# Mutating an antibody Fv against ribosome hibernation promoting factor

The target is ribosome hibernation promoting factor from Planctomycetota, or possibly one domain of it. The binding site spans a helical surface rich in lysine, arginine and glutamate, along with a neighboring loop and strand.

Target sequence: MSARHGTLSETTQSKIHAKVEKLTRFFDRVKAIDVTVDLEHRDAPSVDIRVLAESKNDFVASEKAEELLTAVDAVIHKLEQQMRKHKEKIQDRHRSPGSRQPDSPDISEEASL

Starting Fv: VH: QVQLQESGPGLVKPSETLSLTCTVSGFSIFDGLWHWVRQAPGKGLEWLGVIDDEGRDAYNTPFTSRLTISVDTSKNQFSLKLSSVTAADTAVYYCAYLMLFQNTHWGQGTLVTVSS VL: EIVLTQSPDFQSVTPKEKVTITCRASLSEGSYLHWYQQKPDQSPKLLIKHASTLVSGIPSRFSGSGSGTDFTLTINSLEAEDAATYYCQQLSKYPLTFGQGTKLEIK

Co-folded model of the target and the binder:
């Protein structure tokens, strides 16, 4: 995690880390997550997050909001949408008739911090 | 800062449903993954399942037919229901915040005894 | 499912000596492994996260190492207060699993 034009408190960094780590637990294996926060405009902090997955898929989103944690939540929501759509496309290609139910397979766009 | 506290009946009759609630304080339930773990007397730790704030859940294989985990974001709580209990379900039940890169946090545990 | 096998199950140890506890995973799981200490009637206490990161407030005599399938918890100079049961836990893949535990007692 990096911040431009300012610094983040330990409490704020911890909250951001927890939110980002939650993103990774229900999705593909993740090699890295890069978080960049820009505080140049305090009334509209900007957040960029890039998720690098083991399957060579990258997920990228950015947002601005009046409050930093609101921007973080918005970016995470966008990333979850992207990652969920990708997982659904993979599962549709592997769809089995009947009630076989794989839980959380090792493959596709999992994330980890 | 994160504190978890289990609550619920300590005695449950066989064949009935064990029901526990975990109250989370010092941290928002929206910001983590929330787990249940149990430990039978004198035995090791057994992971039961997980839930997030959107209700996405996963369960340990032996419990998929009997276990339901739910979340109440308005109360900052998550809950466990385990149906059709037997004496083998007697254990200390822990709620926990378990993450890969963050410190984990555990409730103090509550003993639930399954007995007639 | 990733099965974690700890060794030894039990060890009686002289104070001041080095103790090594191993945890072997049935499948490669990277470094997503935690070590806990548990004393009677207490919840597990996190010692080492992510295979090798010492948790703030834990004495420096504790250390962790390993990746993939073989992990080690080391106590370099055992203290009487270290008598407890120790567990490894993998967080790489659901279902999350724990080792069966290693009980340390003081001679």
């Amino acid at each position: 995690m990096s911040a431009r034009h300012g610094t983040l408190s330990e409490t704020t960094q911890s909250k951001i880390h927890a939110k980002v780590e939650k993103l990774t637990r229900f999705f593909d294996r993740v090699k890295a997550i890069d978080v960049t926060v820009d505080l140049e405009h305090r009334d509209a902090p900007s957040v960029d997050i890039r998720v690098l997955a083991e399957s060579k898929n990258d997920f990228v989103a950015s947002e601005k909001a009046e409050e930093l944690l609101t921007a973080v939540d918005a970016v995470i929501h966008k990333l979850e949408q992207q990652m969920r759509k990708h997982k659904e496309k993979i599962q549709d290609r592997h769809r089995s008739p009947g009630s076989r139910q794989p839980d959380s397979p090792d493959i596709s766009e999992e994330a980890s911090l | 800062q994160v504190q978890l506290q289990e609550s619920g009946p300590g005695l449950v009759k066989p064949s009935e449903t064990l029901s526990l609630t975990c109250t989370v304080s010092g941290f928002s339930i929206f910001d983590g993954l929330w787990h249940w773990v149990r430990q039978a007397p004198g035995k090791g730790l057994e992971w039961l399942g997980v839930i997030d704030d959107e209700g996405r859940d996963a369960y340990n294989t032996p419990f998929t037919s009997r276990l339901t985990i739910s979340v109440d974001t308005s109360k900052n709580q998550f809950s466990l229901k385990l149906s059709s209990v037997t004496a083998a379900d007697t254990a200390v039940y822990y709620c926990a915040y378990l993450m890969l890169f963050q410190n984990t946090h555990w409730g103090q545990g509550t003993l639930v005894t399954v007995s007639s | 499912e990733i099965v974690l096998t700890q060794s030894p199950d039990f060890q009686s140890v002289t104070p001041k000596e080095k103790v090594t506890i191993t945890c072997r995973a049935s499948l490669s799981e990277g470094s997503y492994l935690h070590w806990y200490q548990q004393k009677p009637d207490q919840s597990p206490k996190l010692l080492i996260k992510h295979a090798s990161t010492l948790v703030s407030g834990i004495p420096s005599r504790f250390s962790g190492s390993g990746s993939g399938t073989d992990f080690t918890l080391t106590i370099n100079s055992l203290e009487a207060e270290d008598a407890a049961t120790y567990y490894c836990q993998q967080l790489s893949k659901y279902p999350l699993t724990f080792g069966q535990g290693t009980k340390l007692e003081i001679k």

All structures and outcomes here are computed, and none is measured. Antibody residues carry H: or L: for the heavy or light chain, while target residues have no prefix. Numbering is sequential along each chain. Each round mutates the reference, meaning the best design so far.

## Round 1: H:D31G

H:D31, in CDR-H1, forms a salt bridge with K19. Set against the reference, the glycine variant is predicted to bind less well and is dropped. It has no reliable pose, but losing the charge pair is a plausible cause.

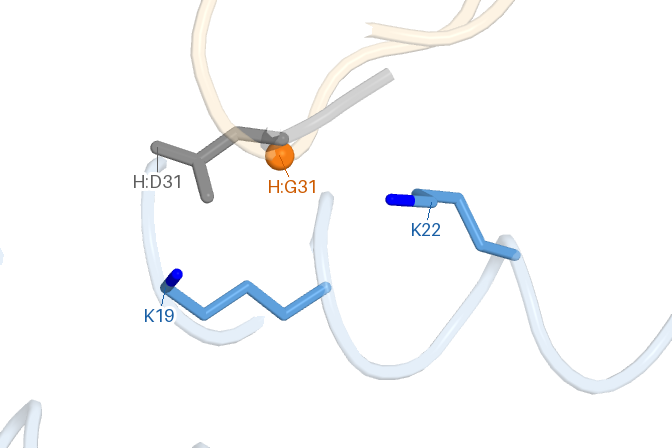
H:D31G near K19 and K22, with the old side chain gray, the new one orange and target residues blue. These views use one predicted model apiece and draw its polar contacts as dashes; the discussion ignores those that don't recur across predictions.

## Round 2: H:F30E

H:F30, also in CDR-H1, hydrogen-bonds to K22 through its backbone. The computed effect of glutamate is roughly neutral, so the reference stands. The bond survives in a shifted pose, and H:M99 gains contact with A18. A backbone interaction probably depends little on this side chain.

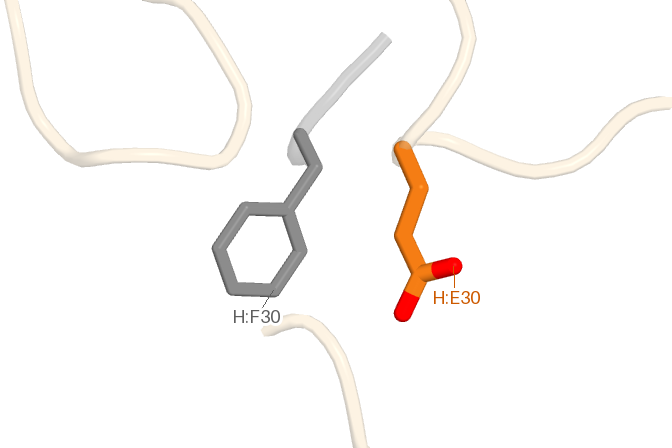
H:F30E, with no target residue near enough to draw.

## Round 3: L:K93L

L:K93, in CDR-L3, has no consistent target contact. Swapped into the reference, leucine leaves predicted binding about the same and is not kept. The pose shifts, with leucine against R29 and H:M99 against A18, so added contacts need not mean improvement.

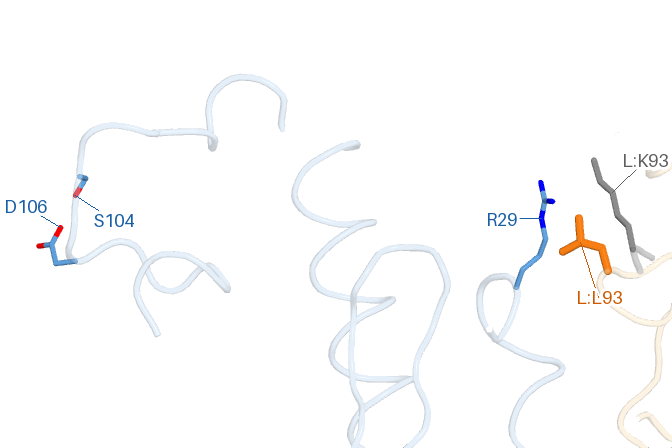
L:K93L with R29, S104 and D106.

## Round 4: L:Y94L

L:Y94, in CDR-L3, rests against R25. Modelling suggests that leucine here enhances recognition of the target, and this variant becomes the reference. In an adjusted pose, leucine touches both R25 and F26. Its branched, nonpolar side chain may fit well between the arginine's hydrocarbon stem and the phenyl ring.

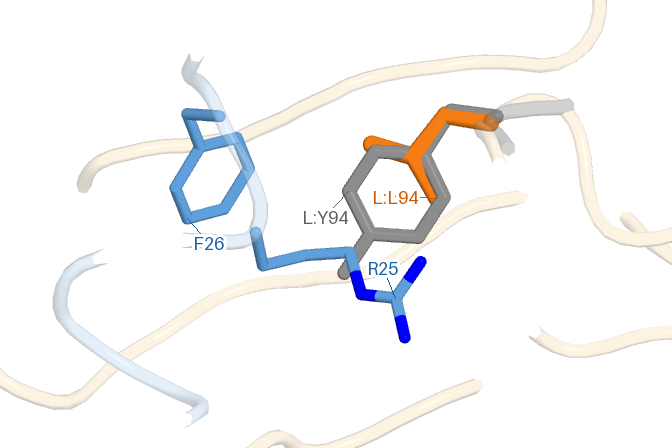
L:Y94L beside R25 and F26, with the old binder overlaid on the new pose.

## Round 5: H:D31S, H:D52Q and L:L94Y

H:D31 pairs with K19, H:D52 in CDR-H2 lies against F26, and L:L94 contacts R25 and F26. Together the mutations are expected to lower affinity sharply, and none is kept. No dependable pose emerges. Losing the aspartate and the leucine may both contribute, as rounds 1 and 4 suggest, but the effects cannot be separated.

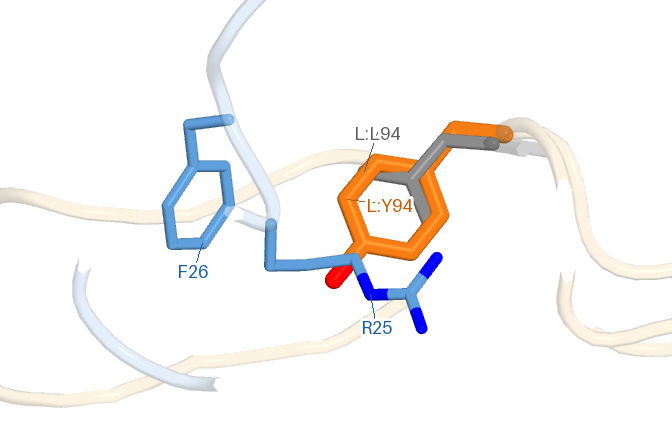
L:L94Y beside R25 and F26, with the variant overlaid on the reference pose.

## Round 6: L:S92D, L:K93S and L:L94T

In CDR-L3, L:S92 grazes R25 and R29, L:K93 grazes R25, and L:L94 sits against R25 and F26. Compared with the reference, the triple variant has far weaker predicted binding and is discarded. Its placement is uncertain. Extra negative charge looks reasonable near arginines, but any benefit may be outweighed by lost nonpolar packing or a reshaped loop.

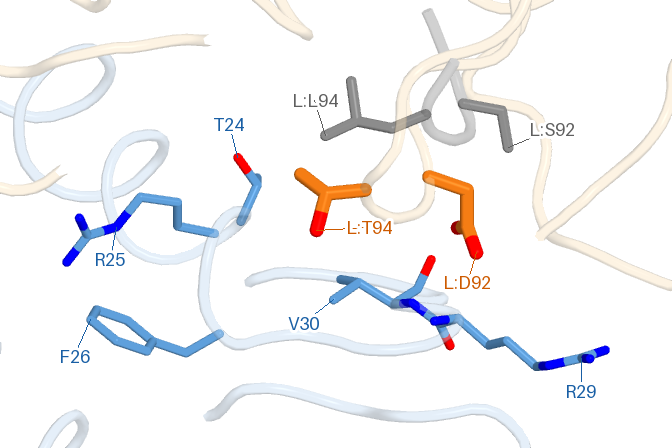
L:S92D and L:L94T with T24, R25, F26, R29 and V30.

## Round 7: H:M99H

H:M99, in CDR-H3, lies against A18 and E21. The computed effect of histidine is strongly unfavorable, so methionine stays. There is no trustworthy pose to inspect, but a rigid, polar ring may fit poorly where flexible methionine can bend along the helix.

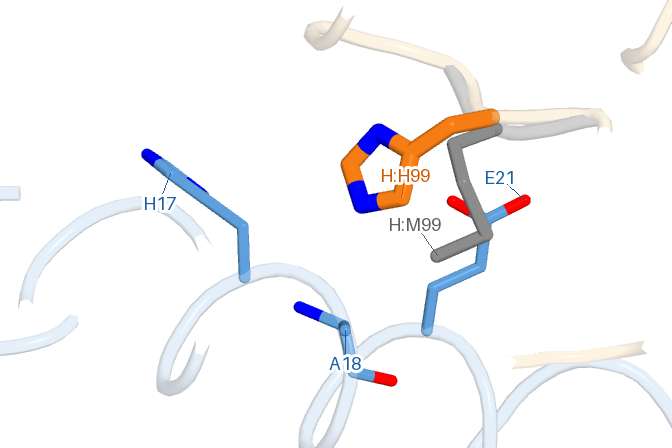
H:M99H near H17, A18 and E21, with the variant overlaid on the reference pose.

## Round 8: H:G32D, H:R56D and L:L91E

H:G32 in CDR-H1 brushes K22. H:R56 in CDR-H2 contacts F26 and forms a salt bridge with E80, while L:L91 in CDR-L3 makes a backbone hydrogen bond to R25. Introduced into the reference, the three acids severely impair predicted binding and are dropped. The complex cannot be modelled confidently. Aspartate at H:56 could repel E80, although either companion mutation could also be responsible.

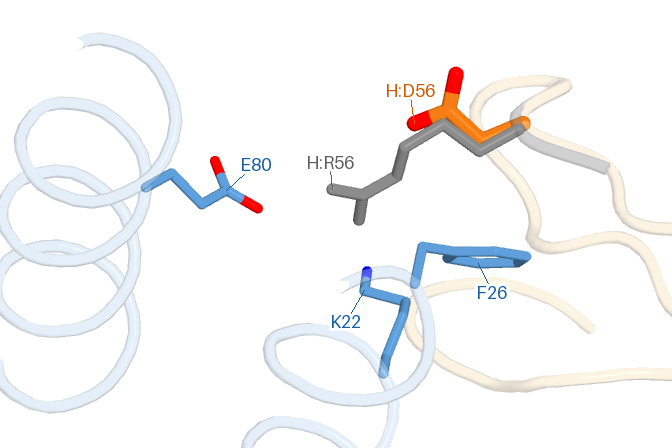
H:R56D with K22, F26 and E80, with the variant overlaid on the reference pose.

## Round 9: H:M99N

Asparagine now replaces the methionine that contacts A18 and E21. Modelling suggests that this greatly hinders recognition, and the reference is unchanged. No reliable pose results. Asparagine is smaller than methionine, so bulk alone is an unlikely explanation. Like histidine, it may bury polar atoms without suitable partners.

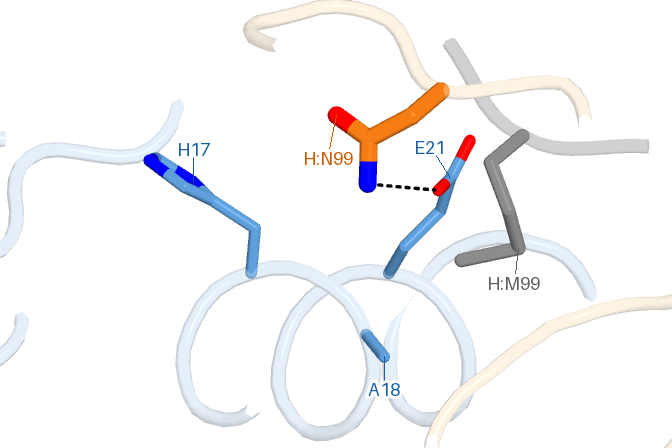
H:M99N near H17, A18 and E21.

## Round 10: H:D57N

H:D57, in CDR-H2, makes only glancing contact with F26. Asparagine is expected to leave affinity essentially intact and is not adopted. It has no persistent target contact, and the shifted pose loses the salt bridge between H:R56 and E80. Neither that bridge nor the charge at H:57 appears decisive here.

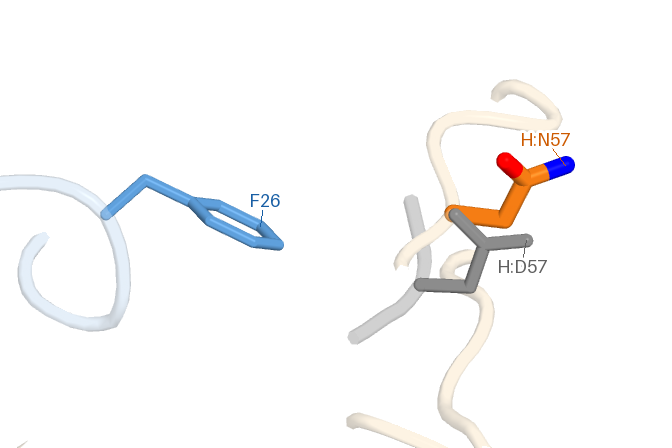
H:D57N beside F26.

## Round 11: H:M99A

Alanine trims H:M99, which rests on A18 and E21, to a methyl group. Set against the reference, this variant has superior predicted binding and takes its place.

Alanine itself only brushes E21, but the pose moves. H:D31 gains a salt bridge with K15, H:L100 meets R25 and H:F101 meets H17, while H:R56 loses its bridge to E80. A small nonpolar residue may let the neighboring loops settle closer without the burial cost of histidine or asparagine.

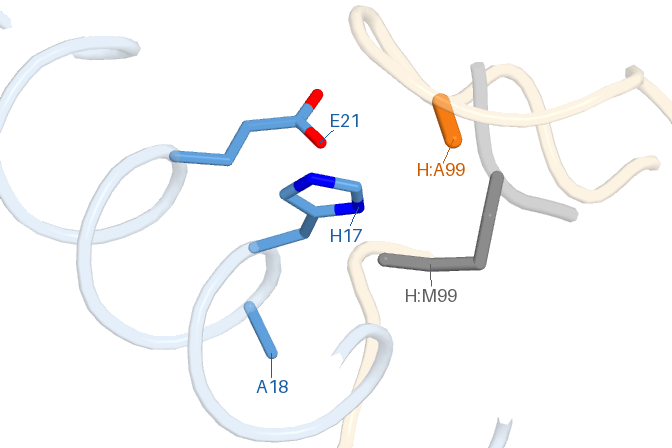
H:M99A near H17, A18 and E21.

## Round 12: H:A58G, L:Y32N and L:L94Y

H:A58 in CDR-H2 contacts F26, and L:L94 contacts R25 and F26. L:Y32 in CDR-L1 lies against A32 and hydrogen-bonds to the backbone of I33. The combined effect on binding is computed to be favorable, so all three mutations enter the reference.

H:G58 grazes R25, L:N32 hydrogen-bonds to the backbone of V30, and L:Y94 rests on R25. As the pose shifts, H:F27 gains contact with A18, and H:D31 gains packing and a salt bridge with K19. H:L33 and H:L100 stop packing against E21, and H:V50 leaves F26.

The gain may come from this overall reseating, and no single mutation can be credited. Leucine beats tyrosine at L:94 in round 4, so either that preference depends on context or the other changes outweigh it.

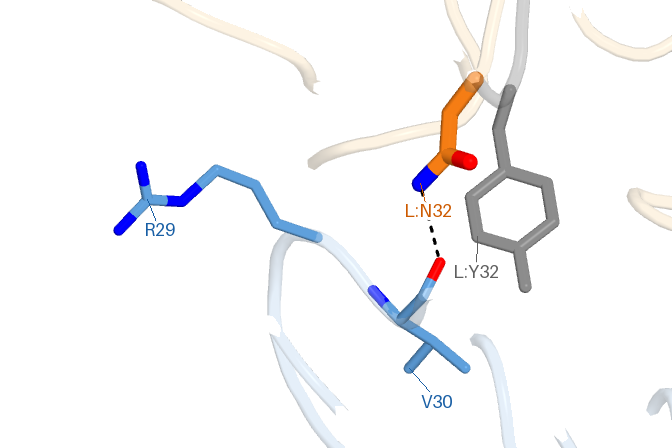
L:Y32N beside R29 and V30, with the old binder overlaid on the new pose.

## Round 13: H:L33D, H:R56L and L:K93R

H:L33 in CDR-H1 lies against K22 and R25, and L:K93 now touches D28. H:R56 makes a backbone hydrogen bond to R25 and again pairs with E80, close to the like-charged R84. Swapped into the reference, these mutations drastically weaken predicted binding and are discarded. No convincing pose is found. Replacing nonpolar packing with a charge at H:33 and removing the charge at H:56 are plausible costs, though neither is isolated.

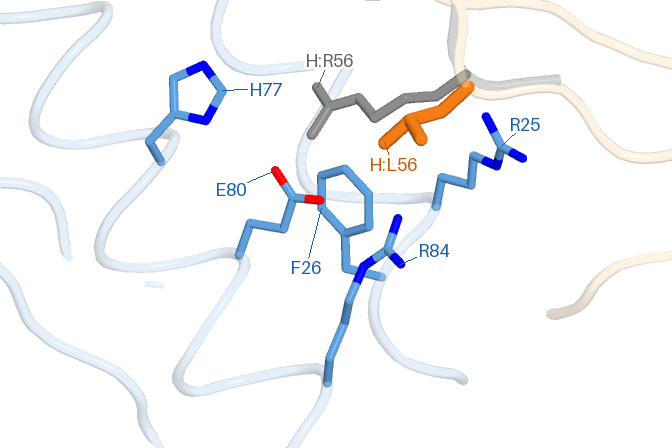
H:R56L with R25, F26, H77, E80 and R84, with the variant overlaid on the reference pose.

## Round 14: H:F101T

H:F101, in CDR-H3, nestles among E21, V30, K31, A32 and I33, and its backbone hydrogen-bonds to E21. Modelling suggests that threonine severely hinders recognition, so phenylalanine stays. The variant cannot be placed reliably, but threonine is probably too small and polar to replace the ring between helix and strand.

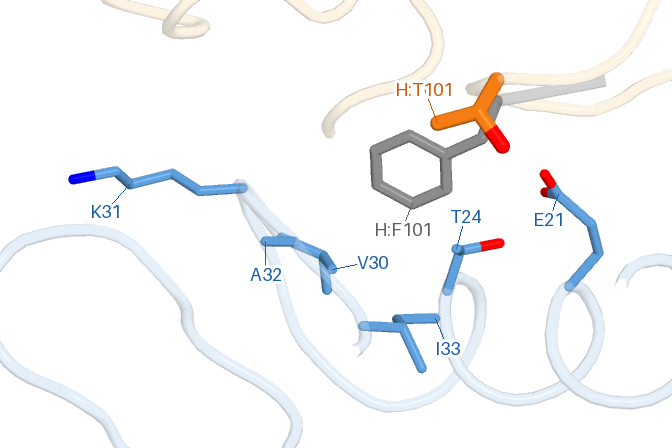
H:F101T with E21, T24 and V30 through I33, with the variant overlaid on the reference pose.

## Round 15: H:L33T

H:L33, which contacts K22 and R25, now changes alone. Threonine is expected to lower affinity greatly and is not kept. In the shifted pose it merely grazes R25, while H:D31 gains contact with A18. Leucine probably supplies the nonpolar reach needed to cover the stems of both basic residues, a reading consistent with round 13.

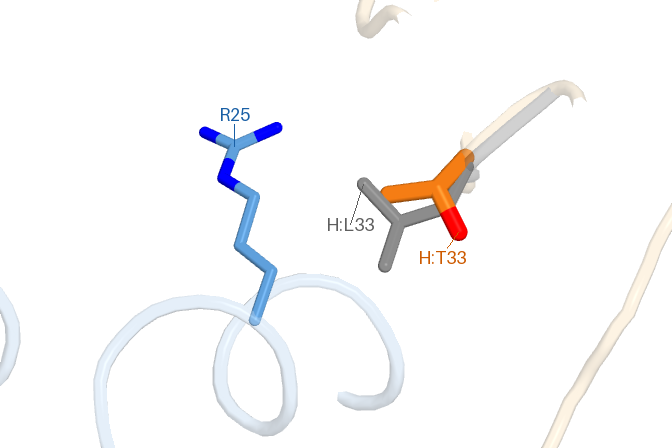
H:L33T beside R25, with the old binder overlaid on the new pose.

## The best design and what the target wants

The round 12 variant ranks best, differing from the start by H:A58G, H:M99A and L:Y32N. Its predicted binding is far better than the start's, and its modelled interface is moderately confident.

Final Fv: VH: QVQLQESGPGLVKPSETLSLTCTVSGFSIFDGLWHWVRQAPGKGLEWLGVIDDEGRDGYNTPFTSRLTISVDTSKNQFSLKLSSVTAADTAVYYCAYLALFQNTHWGQGTLVTVSS VL: EIVLTQSPDFQSVTPKEKVTITCRASLSEGSNLHWYQQKPDQSPKLLIKHASTLVSGIPSRFSGSGSGTDFTLTINSLEAEDAATYYCQQLSKYPLTFGQGTKLEIK

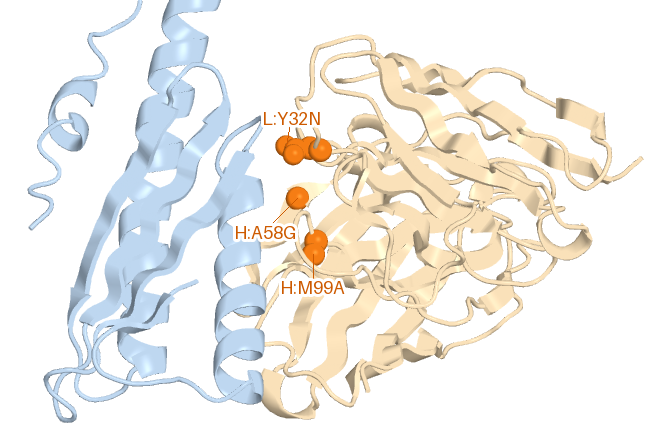
The whole final complex, with the target pale blue, the binder pale orange and side chains that differ from the start as orange spheres.

The predictions favor nonpolar packing at the center of this charged site: a large aromatic at H:101 between E21 and the V30 to I33 segment, and leucine at H:33 against K22 and R25. They favor small, nonpolar alanine at H:99, beside the backbone hydrogen bonds from H:L100, H:F101 and H:Q102 to E21.

Around that center, the favored design matches charges, with H:D31 facing K15 and K19, H:D53 facing K22, and H:R56 facing E80. Only H:D31 among these is tested alone. Glycine at H:58 and asparagine at L:32 are supported only in combination, while L:94 accommodates leucine or tyrosine against R25.

The predictions argue against polar residues at H:99, short polar residues at H:33 or H:101, and removing the acid at H:31. They also discourage adding acids simply because the site is rich in basic residues. H:30, H:57 and L:93 tolerate the single mutations tried, without a predicted gain.